User: What surface does this antibody Fv cover on its target, an EthD domain-containing protein from leotiomyceta?

Target sequence: MATLLTLLYPIPAAGAATFDVDYYLNKHIPLARDAWSKYGLTKWSVVKLSPDTGYALQTIMFWDSPQSLGKAMQEAGAEVMGDLKNFSTEKPVVIQGVIAAGNMD

Starting Fv: VH: EVQLVESGGGLVQPDGSLRLSCAVSGYSSISGVYMNWIRQTPGKGLEWVASVDARDITFYNPSVKGRITISRDGSKNTFYLQMNSLRAEDTAVYYCAKLTYLGVEPALDVWGQGTLVTVSS VL: DIQLTQSPSSLSASVGDRVTITCRASKSVKDKWGNDLNWYQQKPGRAPKLLIYAASKLQSGVPSRFSGSGSGTDFTLTISSLQPEDFATYYCQQNLELPYTFGQGTKVEIK

Folding the sequences together gives this model.
Amino acid sequence: MATLLTLLYPIPAAGAATFDVDYYLNKHIPLARDAWSKYGLTKWSVVKLSPDTGYALQTIMFWDSPQSLGKAMQEAGAEVMGDLKNFSTEKPVVIQGVIAAGNMD
Amino acid sequence: EVQLVESGGGLVQPDGSLRLSCAVSGYSSISGVYMNWIRQTPGKGLEWVASVDARDITFYNPSVKGRITISRDGSKNTFYLQMNSLRAEDTAVYYCAKLTYLGVEPALDVWGQGTLVTVSS
Amino acid sequence: DIQLTQSPSSLSASVGDRVTITCRASKSVKDKWGNDLNWYQQKPGRAPKLLIYAASKLQSGVPSRFSGSGSGTDFTLTISSLQPEDFATYYCQQNLELPYTFGQGTKVEIK
């Protein structure tokens, strides 16, 4: 059962530091891809969101199964999740679910 | 499902050496694991001893620095704690405990059952 | 180093009692992302077991009678209705900075 992991990074409160997009795209994403590619991460996308959503950026990750995602987090999640503070002042919302329908392959 | 099993404890003389093992079962690889050693005594309670992160960067409590080395052997799914120049105050139950991110929050969520090290003359 | 001081050191209680344990940090354990304070339960001869992380979040499989609260330097673990399996020693732990440190423990005994 294909599984979707979504991270939503909130827009900082007025006067707070911003999200470091360059670090995210050039350092963090390669780190996550290298750490998790052998655990069934199949596809991913990074989306810049409209400001009226309350979120600056969304990352969507597709996994072979909930078990693949769980294994990636348990066995190789510490380096990836420990890096979030290097580019975001705001704690992301982390959501997962099983894909019920779609045409993404 | 995941289990941590410590071994290698026992009775050792002062200034002696001992290597503790933390065998990991239930994972296909330990290369991405952030492992910790925690020891426990009636007098000092729970004390963090050492850590190794996914990049093999190591961290030590100042109280043990220079005498203790943490390492991993990915081919054996095992972490080690090499203990040298042992002293009476090193007598403790030694646990390995894995750092896991629960969502974005770090915690020591999986512990072994511990192995006793006794340092006596 | 961040010292954690628990209160009380021990207590006696009956099944069904509400139990409250406090943990005070010598400096704030709050960073930009929240409070780096965890609670563990330990029974004799067993390893510690994670109950609460990030001050207030309940670990999977832990009964809802356990709850955590507090921020900065002052934290509380509450057991709303004590059960026979809850007689144990409880520890708070910070992982904001190395060395990671633990409270001295609170032993909850049957009255």
């Amino acid at each position: 059962m294909a599984t979707l992991l979504t991270l939503l990074y909130p827009i900082p409160a007025a006067g707070a530091a911003t999200f470091d997009v360059d670090y995210y795209l050039n350092k963090h994403i390669p780190l996550a891809r290298d750490a998790w590619s052998k655990y069934g991460l199949t596809k991913w996308s990074v989306v810049k969101l409209s400001p009226d959503t309350g979120y600056a950026l969304q990352t969507i990750m597709f996994w072979d199964s909930p078990q693949s995602l769980g294994k990636a987090m348990q066995e190789a999640g510490a380096e990836v999740m420990g890096d979030l503070k290097n580019f975001s002042t705001e704690k992301p919302v982390v959501i997962q679910g099983v894909i019920a329908a779609g045409n993404m392959d | 499902e995941v289990q941590l099993v410590e071994s290698g404890g026992g009775l050792v003389q002062p200034d002696g050496s001992l290597r503790l093992s933390c065998a990991v079962s239930g994972y296909s690889s330990i290369s991405g694991v952030y492992m910790n050693w925690i020891r426990q005594t009636p007098g000092k309670g729970l004390e963090w001893v050492a850590s190794v992160d996914a990049r093999d960067i190591t961290f030590y409590n100042p109280s043990v620095k220079g005498r203790i080395t943490i390492s991993r052997d990915g081919s054996k799914n095992t972490f080690y704690l090499q203990m040298n120049s042992l002293r009476a105050e090193d007598t403790a139950v030694y646990y390995c405990a894995k750092l896991t991110y629960l969502g974005v929050e770090p915690a020591l969520d999986v512990w072994g059952q511990g192995t006793l090290v006794t340092v006596s003359s | 180093d961040i010292q954690l001081t628990q209160s009380p050191s021990s207590l006696s209680a009956s099944v069904g009692d509400r139990v409250t344990i406090t943990c005070r940090a010598s400096k704030s354990v709050k960073d930009k992302w929240g409070n780096d304070l965890n609670w563990y339960q330990q029974k004799p001869g067993r390893a510690p077991k994670l109950l609460i992380y990030a001050a207030s979040k309940l670990q999977s499989g832990v009964p809802s009678r356990f709850s955590g609260s507090g921020s900065g330097t002052d934290f509380t673990l509450t057991i709303s209705s004590l059960q026979p399996e809850d007689f144990a020693t409880y520890y708070c732990q910070q992982n904001l900075e190395l060395p990671y440190t633990f409270g001295q423990g609170t032993k909850v005994e049957i009255k």

Advisor: It covers a helical stretch and the loop that follows. The heavy chain meets the target's Gln74 and acidic Glu75 and Glu79, while the basic Lys85 and Lys91 face the light chain and CDR-H3. Numbering is sequential along each chain, and residues without a heavy-chain or light-chain label are the target's. Every structure and outcome here is computed, with nothing measured. Each step is compared with the reference, the best design so far.

User: What do heavy-chain Gly32Lys and light-chain Lys57Asn do?

Advisor: They are predicted to strengthen binding greatly, and become part of the reference. Where glycine hardly reached the target, the new lysine rests against Ala76 and forms a salt bridge with Glu79. The asparagine removes a positive charge near Lys91. Light-chain Lys32 also gains a hydrogen bond to the Lys85 backbone, while light-chain Trp33 loses one to Lys91. Better charge matching is the likely reason, though neither replacement is isolated.

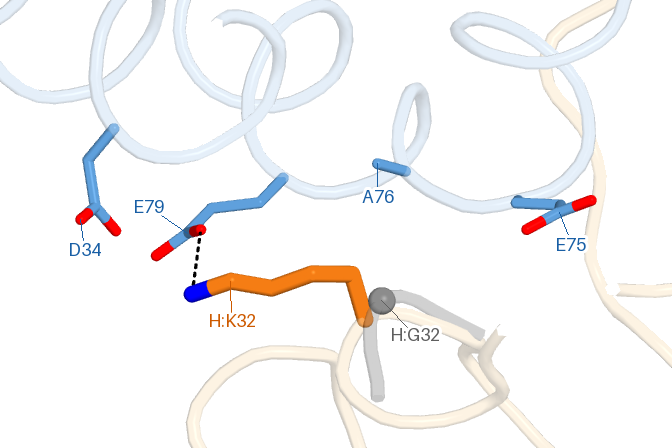
Heavy-chain Gly32Lys near Ala76 and Glu79, with the old side chain gray, the new one orange and target residues blue. Only one of the repeated predictions is pictured each time, with dashes for its possible hydrogen bonds; some don't hold up in repeat predictions, and the text doesn't count them.

User: And heavy-chain Thr100Ser with light-chain Gln59His?

Advisor: This pair is expected to enhance affinity and is carried forward. Threonine only grazed Gln74, and neither new residue holds a contact. Heavy-chain Lys98 shifts its hydrogen bond to the Gln74 backbone, but the contacts don't clearly explain the gain.

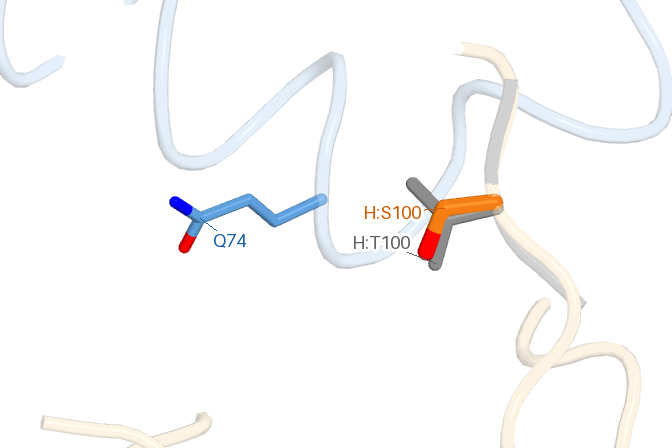
Heavy-chain Thr100Ser beside Gln74.

User: Next come heavy-chain Ser28His, Lys32Met and Ala54Arg, with light-chain Asp31Glu.

Advisor: Binding is predicted to weaken sharply, so the reference stands. No reliable complex emerges. The serine hydrogen-bonded to Glu75, the lysine and alanine met Glu79, and the aspartate paired with Lys85. Methionine cannot form a salt bridge, and the larger residues may crowd the interface.

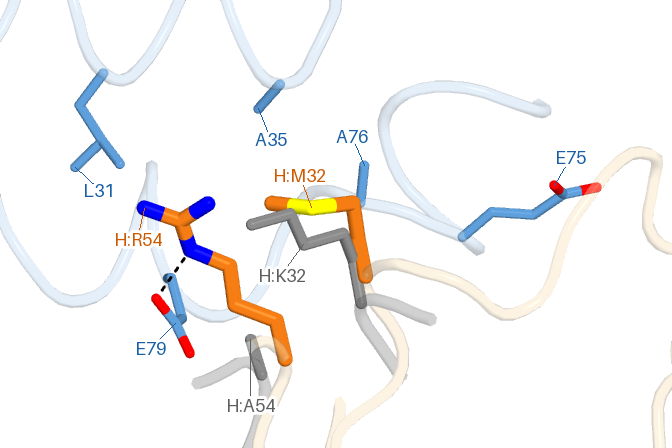
Heavy-chain Lys32Met and Ala54Arg near Glu75, Ala76 and Glu79.

User: What about heavy-chain Ser31Thr, Lys98Ile and Tyr101His, plus light-chain Asp31Ser?

Advisor: They are expected to reduce affinity considerably and are dropped. Isoleucine loses the hydrogen bond to Gln74, and the light-chain serine loses the salt bridge to Lys85. Histidine keeps tyrosine's contact with Ala78 and Met81 but not Gly82, while threonine still just brushes Lys38. The losses probably add up.

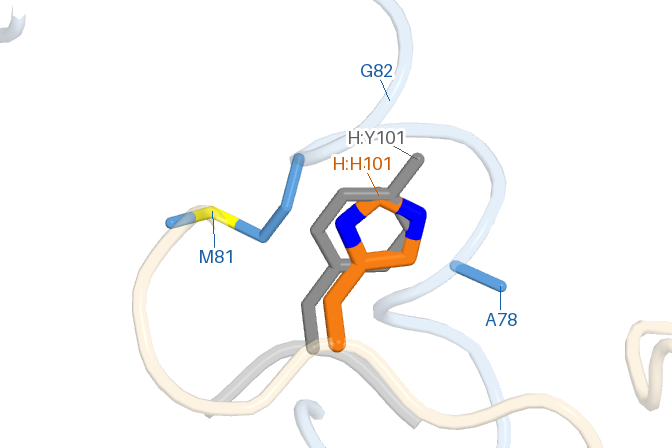
Heavy-chain Tyr101His against Ala78, Met81 and Gly82.

User: How do heavy-chain Glu105Asp and light-chain Ser56Asp fare?

Advisor: Predicted affinity is essentially unchanged, and the reference stays. The shorter heavy-chain acid scarcely reaches Lys91, glutamate's salt-bridge partner, and light-chain position 56 stays clear of the target. Keeping a negative charge nearby may be enough.

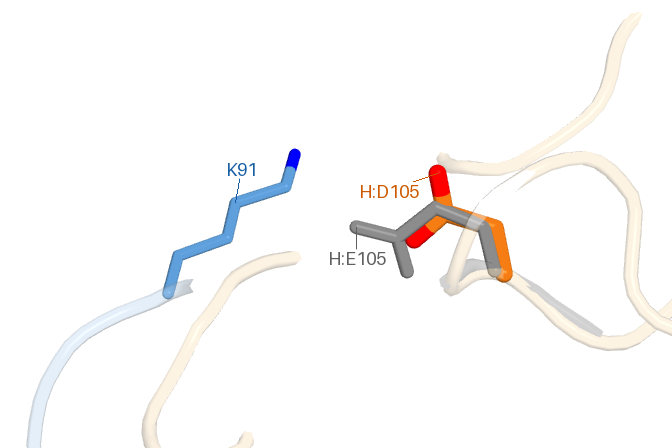
Heavy-chain Glu105Asp beside Lys91.

User: What follows from heavy-chain Ser29Arg and Glu105Asn?

Advisor: The pair is predicted to diminish binding severely and is set aside. The modelled arrangement is too uncertain to read. Asparagine removes the charge facing Lys91, and arginine may be too bulky where serine's backbone hydrogen-bonded to Glu75.

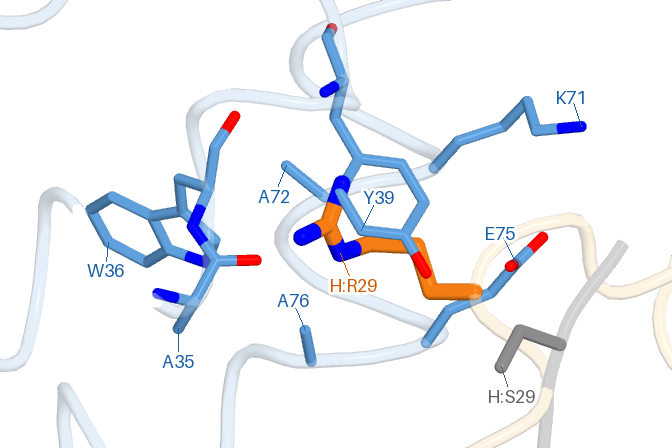
Heavy-chain Ser29Arg, laid onto the reference pose, near Tyr39, Lys71 and Glu75.

User: Suppose the replacements are heavy-chain Lys32Gly, Ser100Thr and Leu102Phe, with light-chain His59Gln?

Advisor: These are expected to reduce affinity substantially and are not kept. Glycine gives up the Glu79 salt bridge and the packing on Ala76, threonine grazes Gln74 again, and the other two make no lasting contact. New hydrogen bonds from heavy-chain Ser31 to Lys38 and heavy-chain Val33 to Glu75 apparently don't compensate. The lysine seems valuable, but the second step is undone here too.

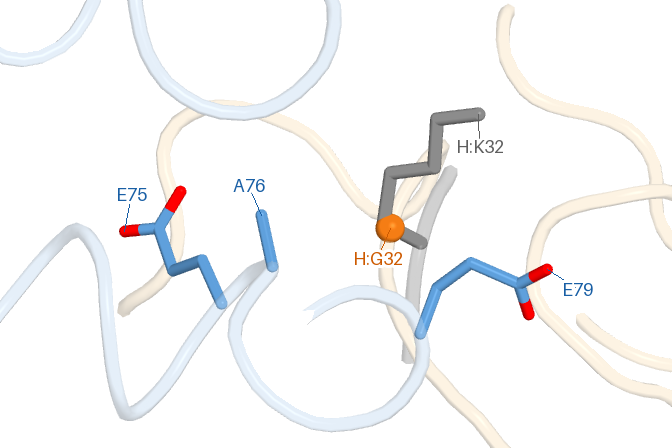
Heavy-chain Lys32Gly near Glu75, Ala76 and Glu79.

User: And heavy-chain Tyr27Asp, Tyr34Phe and Arg55Ile, alongside light-chain Lys32Arg?

Advisor: The set is predicted to weaken binding greatly and is discarded. It yields no trustworthy structure. Aspartate puts a negative charge where a ring lay against Gln74 and Glu75, and isoleucine removes a positive one beside Glu79, both plausibly harmful. The light-chain lysine hydrogen-bonded to the backbone of Lys85 and Ser88, which arginine may not reproduce.

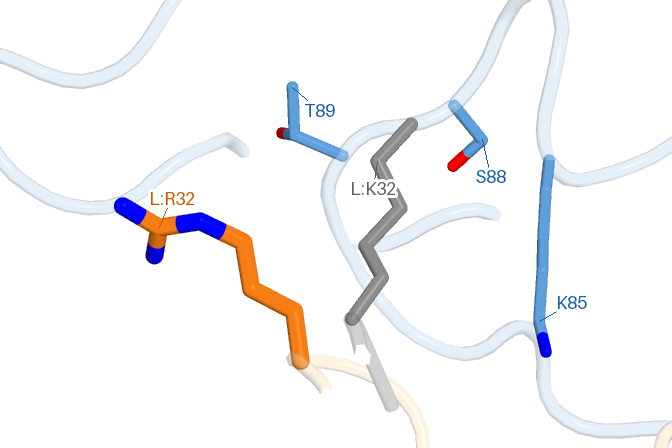
Light-chain Lys32Arg, laid onto the reference pose, near Lys85, Ser88 and Thr89.

User: What happens with heavy-chain Ser28Gly and Ala54Ser?

Advisor: They are predicted to diminish binding markedly, leaving the reference in place. Glycine keeps the backbone hydrogen bond to Glu75 but loses the side-chain one, while the new serine meets Glu79 as alanine did. Heavy-chain Val33 leaves Glu75, and the light chain loses contact with Ser88. The missing hydroxyl and a more flexible loop may be responsible.

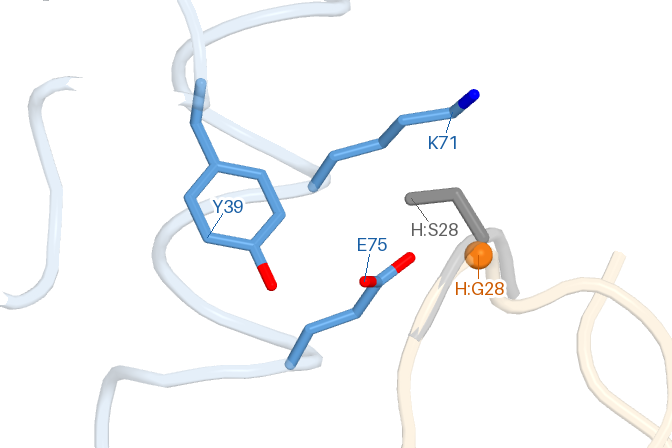
Heavy-chain Ser28Gly near Tyr39, Lys71 and Glu75.

User: How about heavy-chain Tyr27Asn, Lys32Asp and Val104Gln, with light-chain Lys32Gln?

Advisor: Affinity is expected to be much reduced, and none is retained. The binder finds no dependable placement. Aspartate would likely repel Glu79, the heavy-chain lysine's former partner. The other replacements disturb packing on Gln74, Glu75, Lys91 and Pro92, and backbone hydrogen bonds to Lys85 and Ser88.

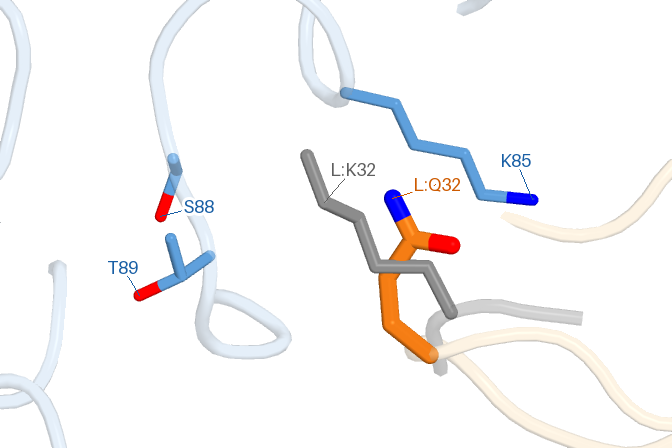
Light-chain Lys32Gln, laid onto the reference pose, beside Lys85, Ser88 and Thr89.

User: What do heavy-chain Ser31Phe and Glu105Tyr bring?

Advisor: They are predicted to weaken binding drastically, so the reference holds. Again the complex is unresolved. Tyrosine cannot replace the salt bridge to Lys91, and phenylalanine may not fit where the small serine only skimmed Lys38.

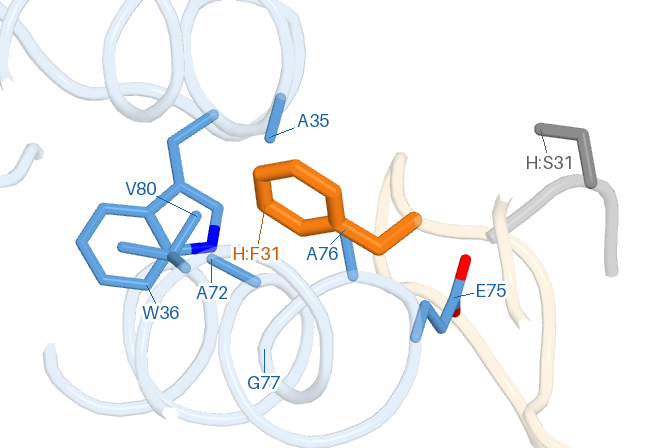
Heavy-chain Ser31Phe, laid onto the reference pose, near Trp36, Glu75 and Ala76.

User: And heavy-chain Ser31Thr with light-chain Asp31Thr?

Advisor: This step is expected to reduce affinity steeply and is not adopted. The heavy-chain contact with Lys38 stays marginal, but the light-chain salt bridge to Lys85 disappears. Neighbouring light-chain Lys32 and Trp33 also let go of Ser88, suggesting that the aspartate anchors this loop.

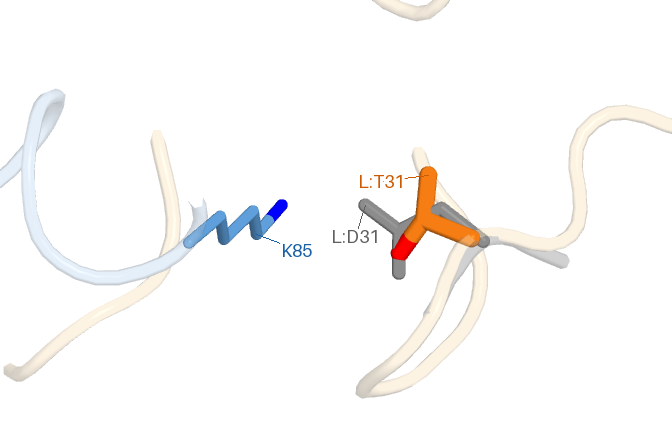
Light-chain Asp31Thr beside Lys85.

User: What is the outcome for heavy-chain Arg55His and Glu105Ala?

Advisor: Binding is predicted to diminish greatly, and both are left behind. Histidine still lies against Glu79 but is mostly uncharged, and alanine loses Lys91 entirely. Heavy-chain Lys98 also drops its hydrogen bond to Gln74. Poorer charge matching on both sides is a reasonable explanation.

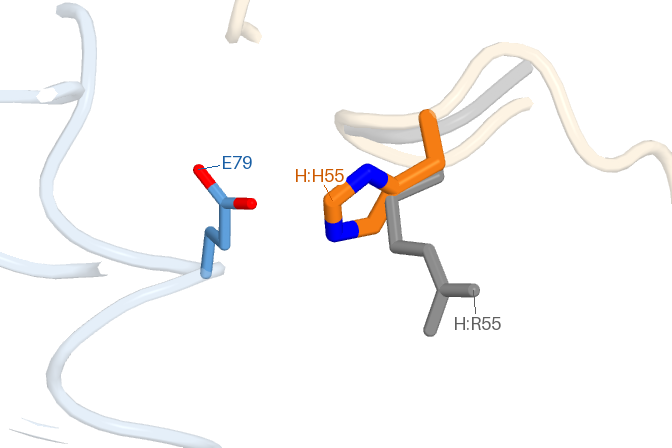
Heavy-chain Arg55His beside Glu79.

User: Consider heavy-chain Ser28Asp, Tyr101Phe and Gly103Trp, plus light-chain Asp31Leu.

Advisor: Together they are predicted to weaken binding considerably, and the reference is unchanged. Phenylalanine preserves tyrosine's packing, and tryptophan newly reaches Leu5, Leu69, Val94 and Gln96. The aspartate pairs with Lys71 but sits close to the like-charged Glu75, while leucine abandons Lys85. Hydrogen bonds to the Gln74 and Lys85 backbones vanish too. The polar losses seem to outweigh the added packing.

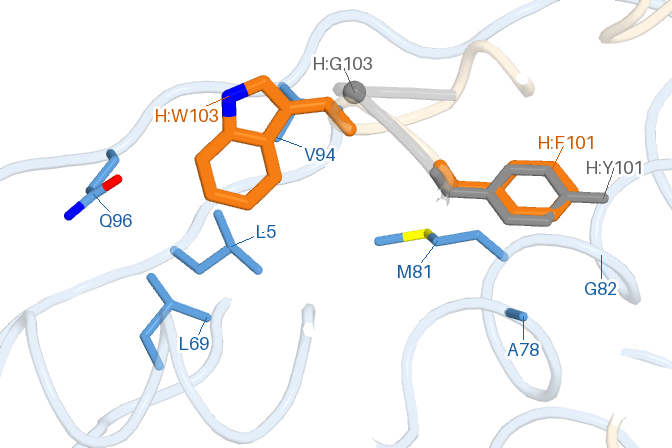
Heavy-chain Tyr101Phe and Gly103Trp near Leu5, Leu69, Met81 and Val94.

User: What about heavy-chain Lys32Asn and Tyr34Trp?

Advisor: They are expected to reduce affinity by a wide margin and go no further. Asparagine still touches Ala76 but loses the Glu79 salt bridge. Tryptophan sits more firmly on Ala78 than tyrosine did, while light-chain Trp33 slips off Ser88. This again points to a need for positive charge at heavy-chain position 32.

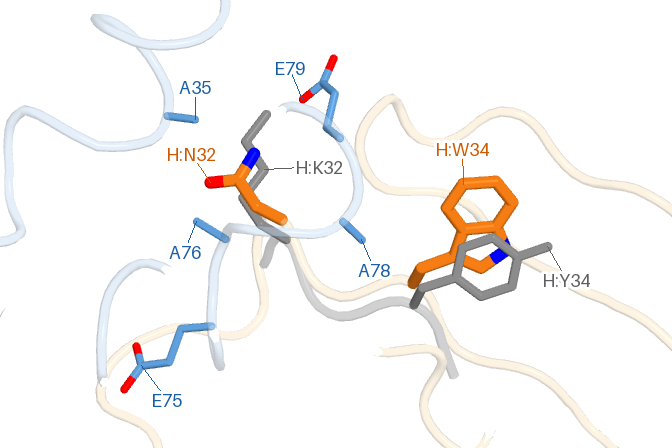
Heavy-chain Lys32Asn and Tyr34Trp near Ala76, Ala78 and Glu79.

User: And heavy-chain Tyr27Pro with Ala54His?

Advisor: These are predicted to diminish binding, though less drastically, and are not kept. Proline holds Glu75 but loses Gln74, which heavy-chain Val2 now touches. Histidine meets Glu79 as alanine did. The tyrosine ring probably covers this patch better.

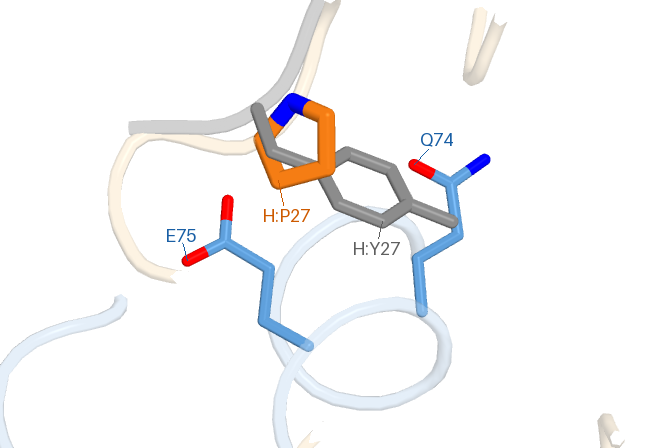
Heavy-chain Tyr27Pro beside Gln74 and Glu75.

User: What if heavy-chain Tyr27Pro comes with Ser29Met, Tyr101Gln and Val104Pro on the same chain?

Advisor: That combination is predicted to weaken binding severely, and the reference remains. No credible binding geometry results. It removes the rings lying on Gln74 and Met81, alters the serine bonded to Glu75, and replaces the valine against Lys91 and Pro92. The prolines may also distort both loops.

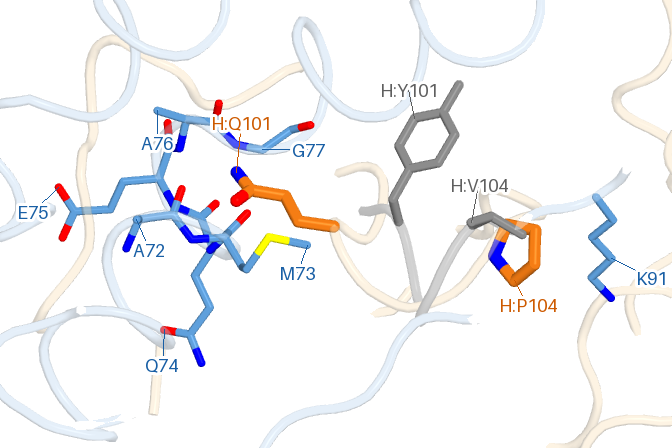
Heavy-chain Val104Pro and Tyr101Gln, laid onto the reference pose, near Gln74, Glu75 and Lys91.

User: How do heavy-chain Glu105Asp and Leu108Ile fare with light-chain Asp36Gln and Leu98Lys?

Advisor: They are predicted to boost binding and form the new reference. This time the aspartate keeps the Lys91 salt bridge. Glutamine just reaches Lys85, and the isoleucine and lysine, like the leucines before them, make no stable contact. Glu105Asp was part of a neutral step earlier, so the gain may be indirect; the contacts don't reveal its source.

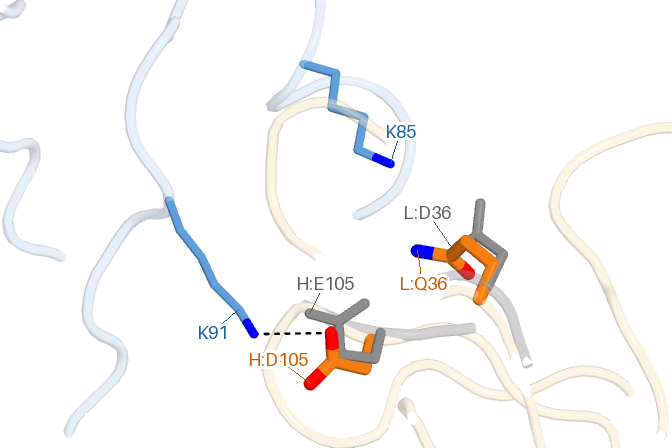
Heavy-chain Glu105Asp and light-chain Asp36Gln near Lys85 and Lys91.

User: Which design comes out best overall?

Advisor: That one, which is expected to enhance affinity greatly over the start and has a confidently modelled interface. It carries heavy-chain Gly32Lys, Thr100Ser, Glu105Asp and Leu108Ile, and light-chain Asp36Gln, Lys57Asn, Gln59His and Leu98Lys.

Final Fv: VH: EVQLVESGGGLVQPDGSLRLSCAVSGYSSISKVYMNWIRQTPGKGLEWVASVDARDITFYNPSVKGRITISRDGSKNTFYLQMNSLRAEDTAVYYCAKLSYLGVDPAIDVWGQGTLVTVSS VL: DIQLTQSPSSLSASVGDRVTITCRASKSVKDKWGNQLNWYQQKPGRAPKLLIYAASNLHSGVPSRFSGSGSGTDFTLTISSLQPEDFATYYCQQNLEKPYTFGQGTKVEIK

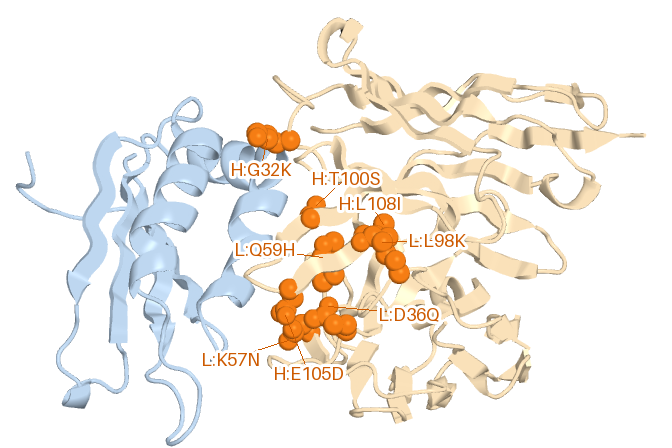
The final complex, with the target pale blue, the binder pale orange and side chains that differ from the start as orange spheres.

User: So what does this target want from a binder?

Advisor: The predictions favor matched charges: heavy-chain Lys32 and Arg55 facing Glu79, light-chain Asp31 facing Lys85, and either acid at heavy-chain position 105 facing Lys91. They favor small heavy-chain serines at 28 and 29 for hydrogen bonds to Glu75, with heavy-chain Lys98 and light-chain Lys32 bonding to the target's backbone. Packing comes from heavy-chain Tyr27 on Gln74 and Glu75, heavy-chain Tyr101 on Ala78, Met81 and Gly82, and heavy-chain Val104 and light-chain Trp33 around Lys91 and Pro92.

Because replacements come in groups, each position's role is an inference. Still, the predictions argue against neutralizing those charge pairs, placing acids near Glu75 or Glu79, adding bulk at heavy-chain positions 28, 29 and 31, or trading polar anchors for extra hydrophobic contact.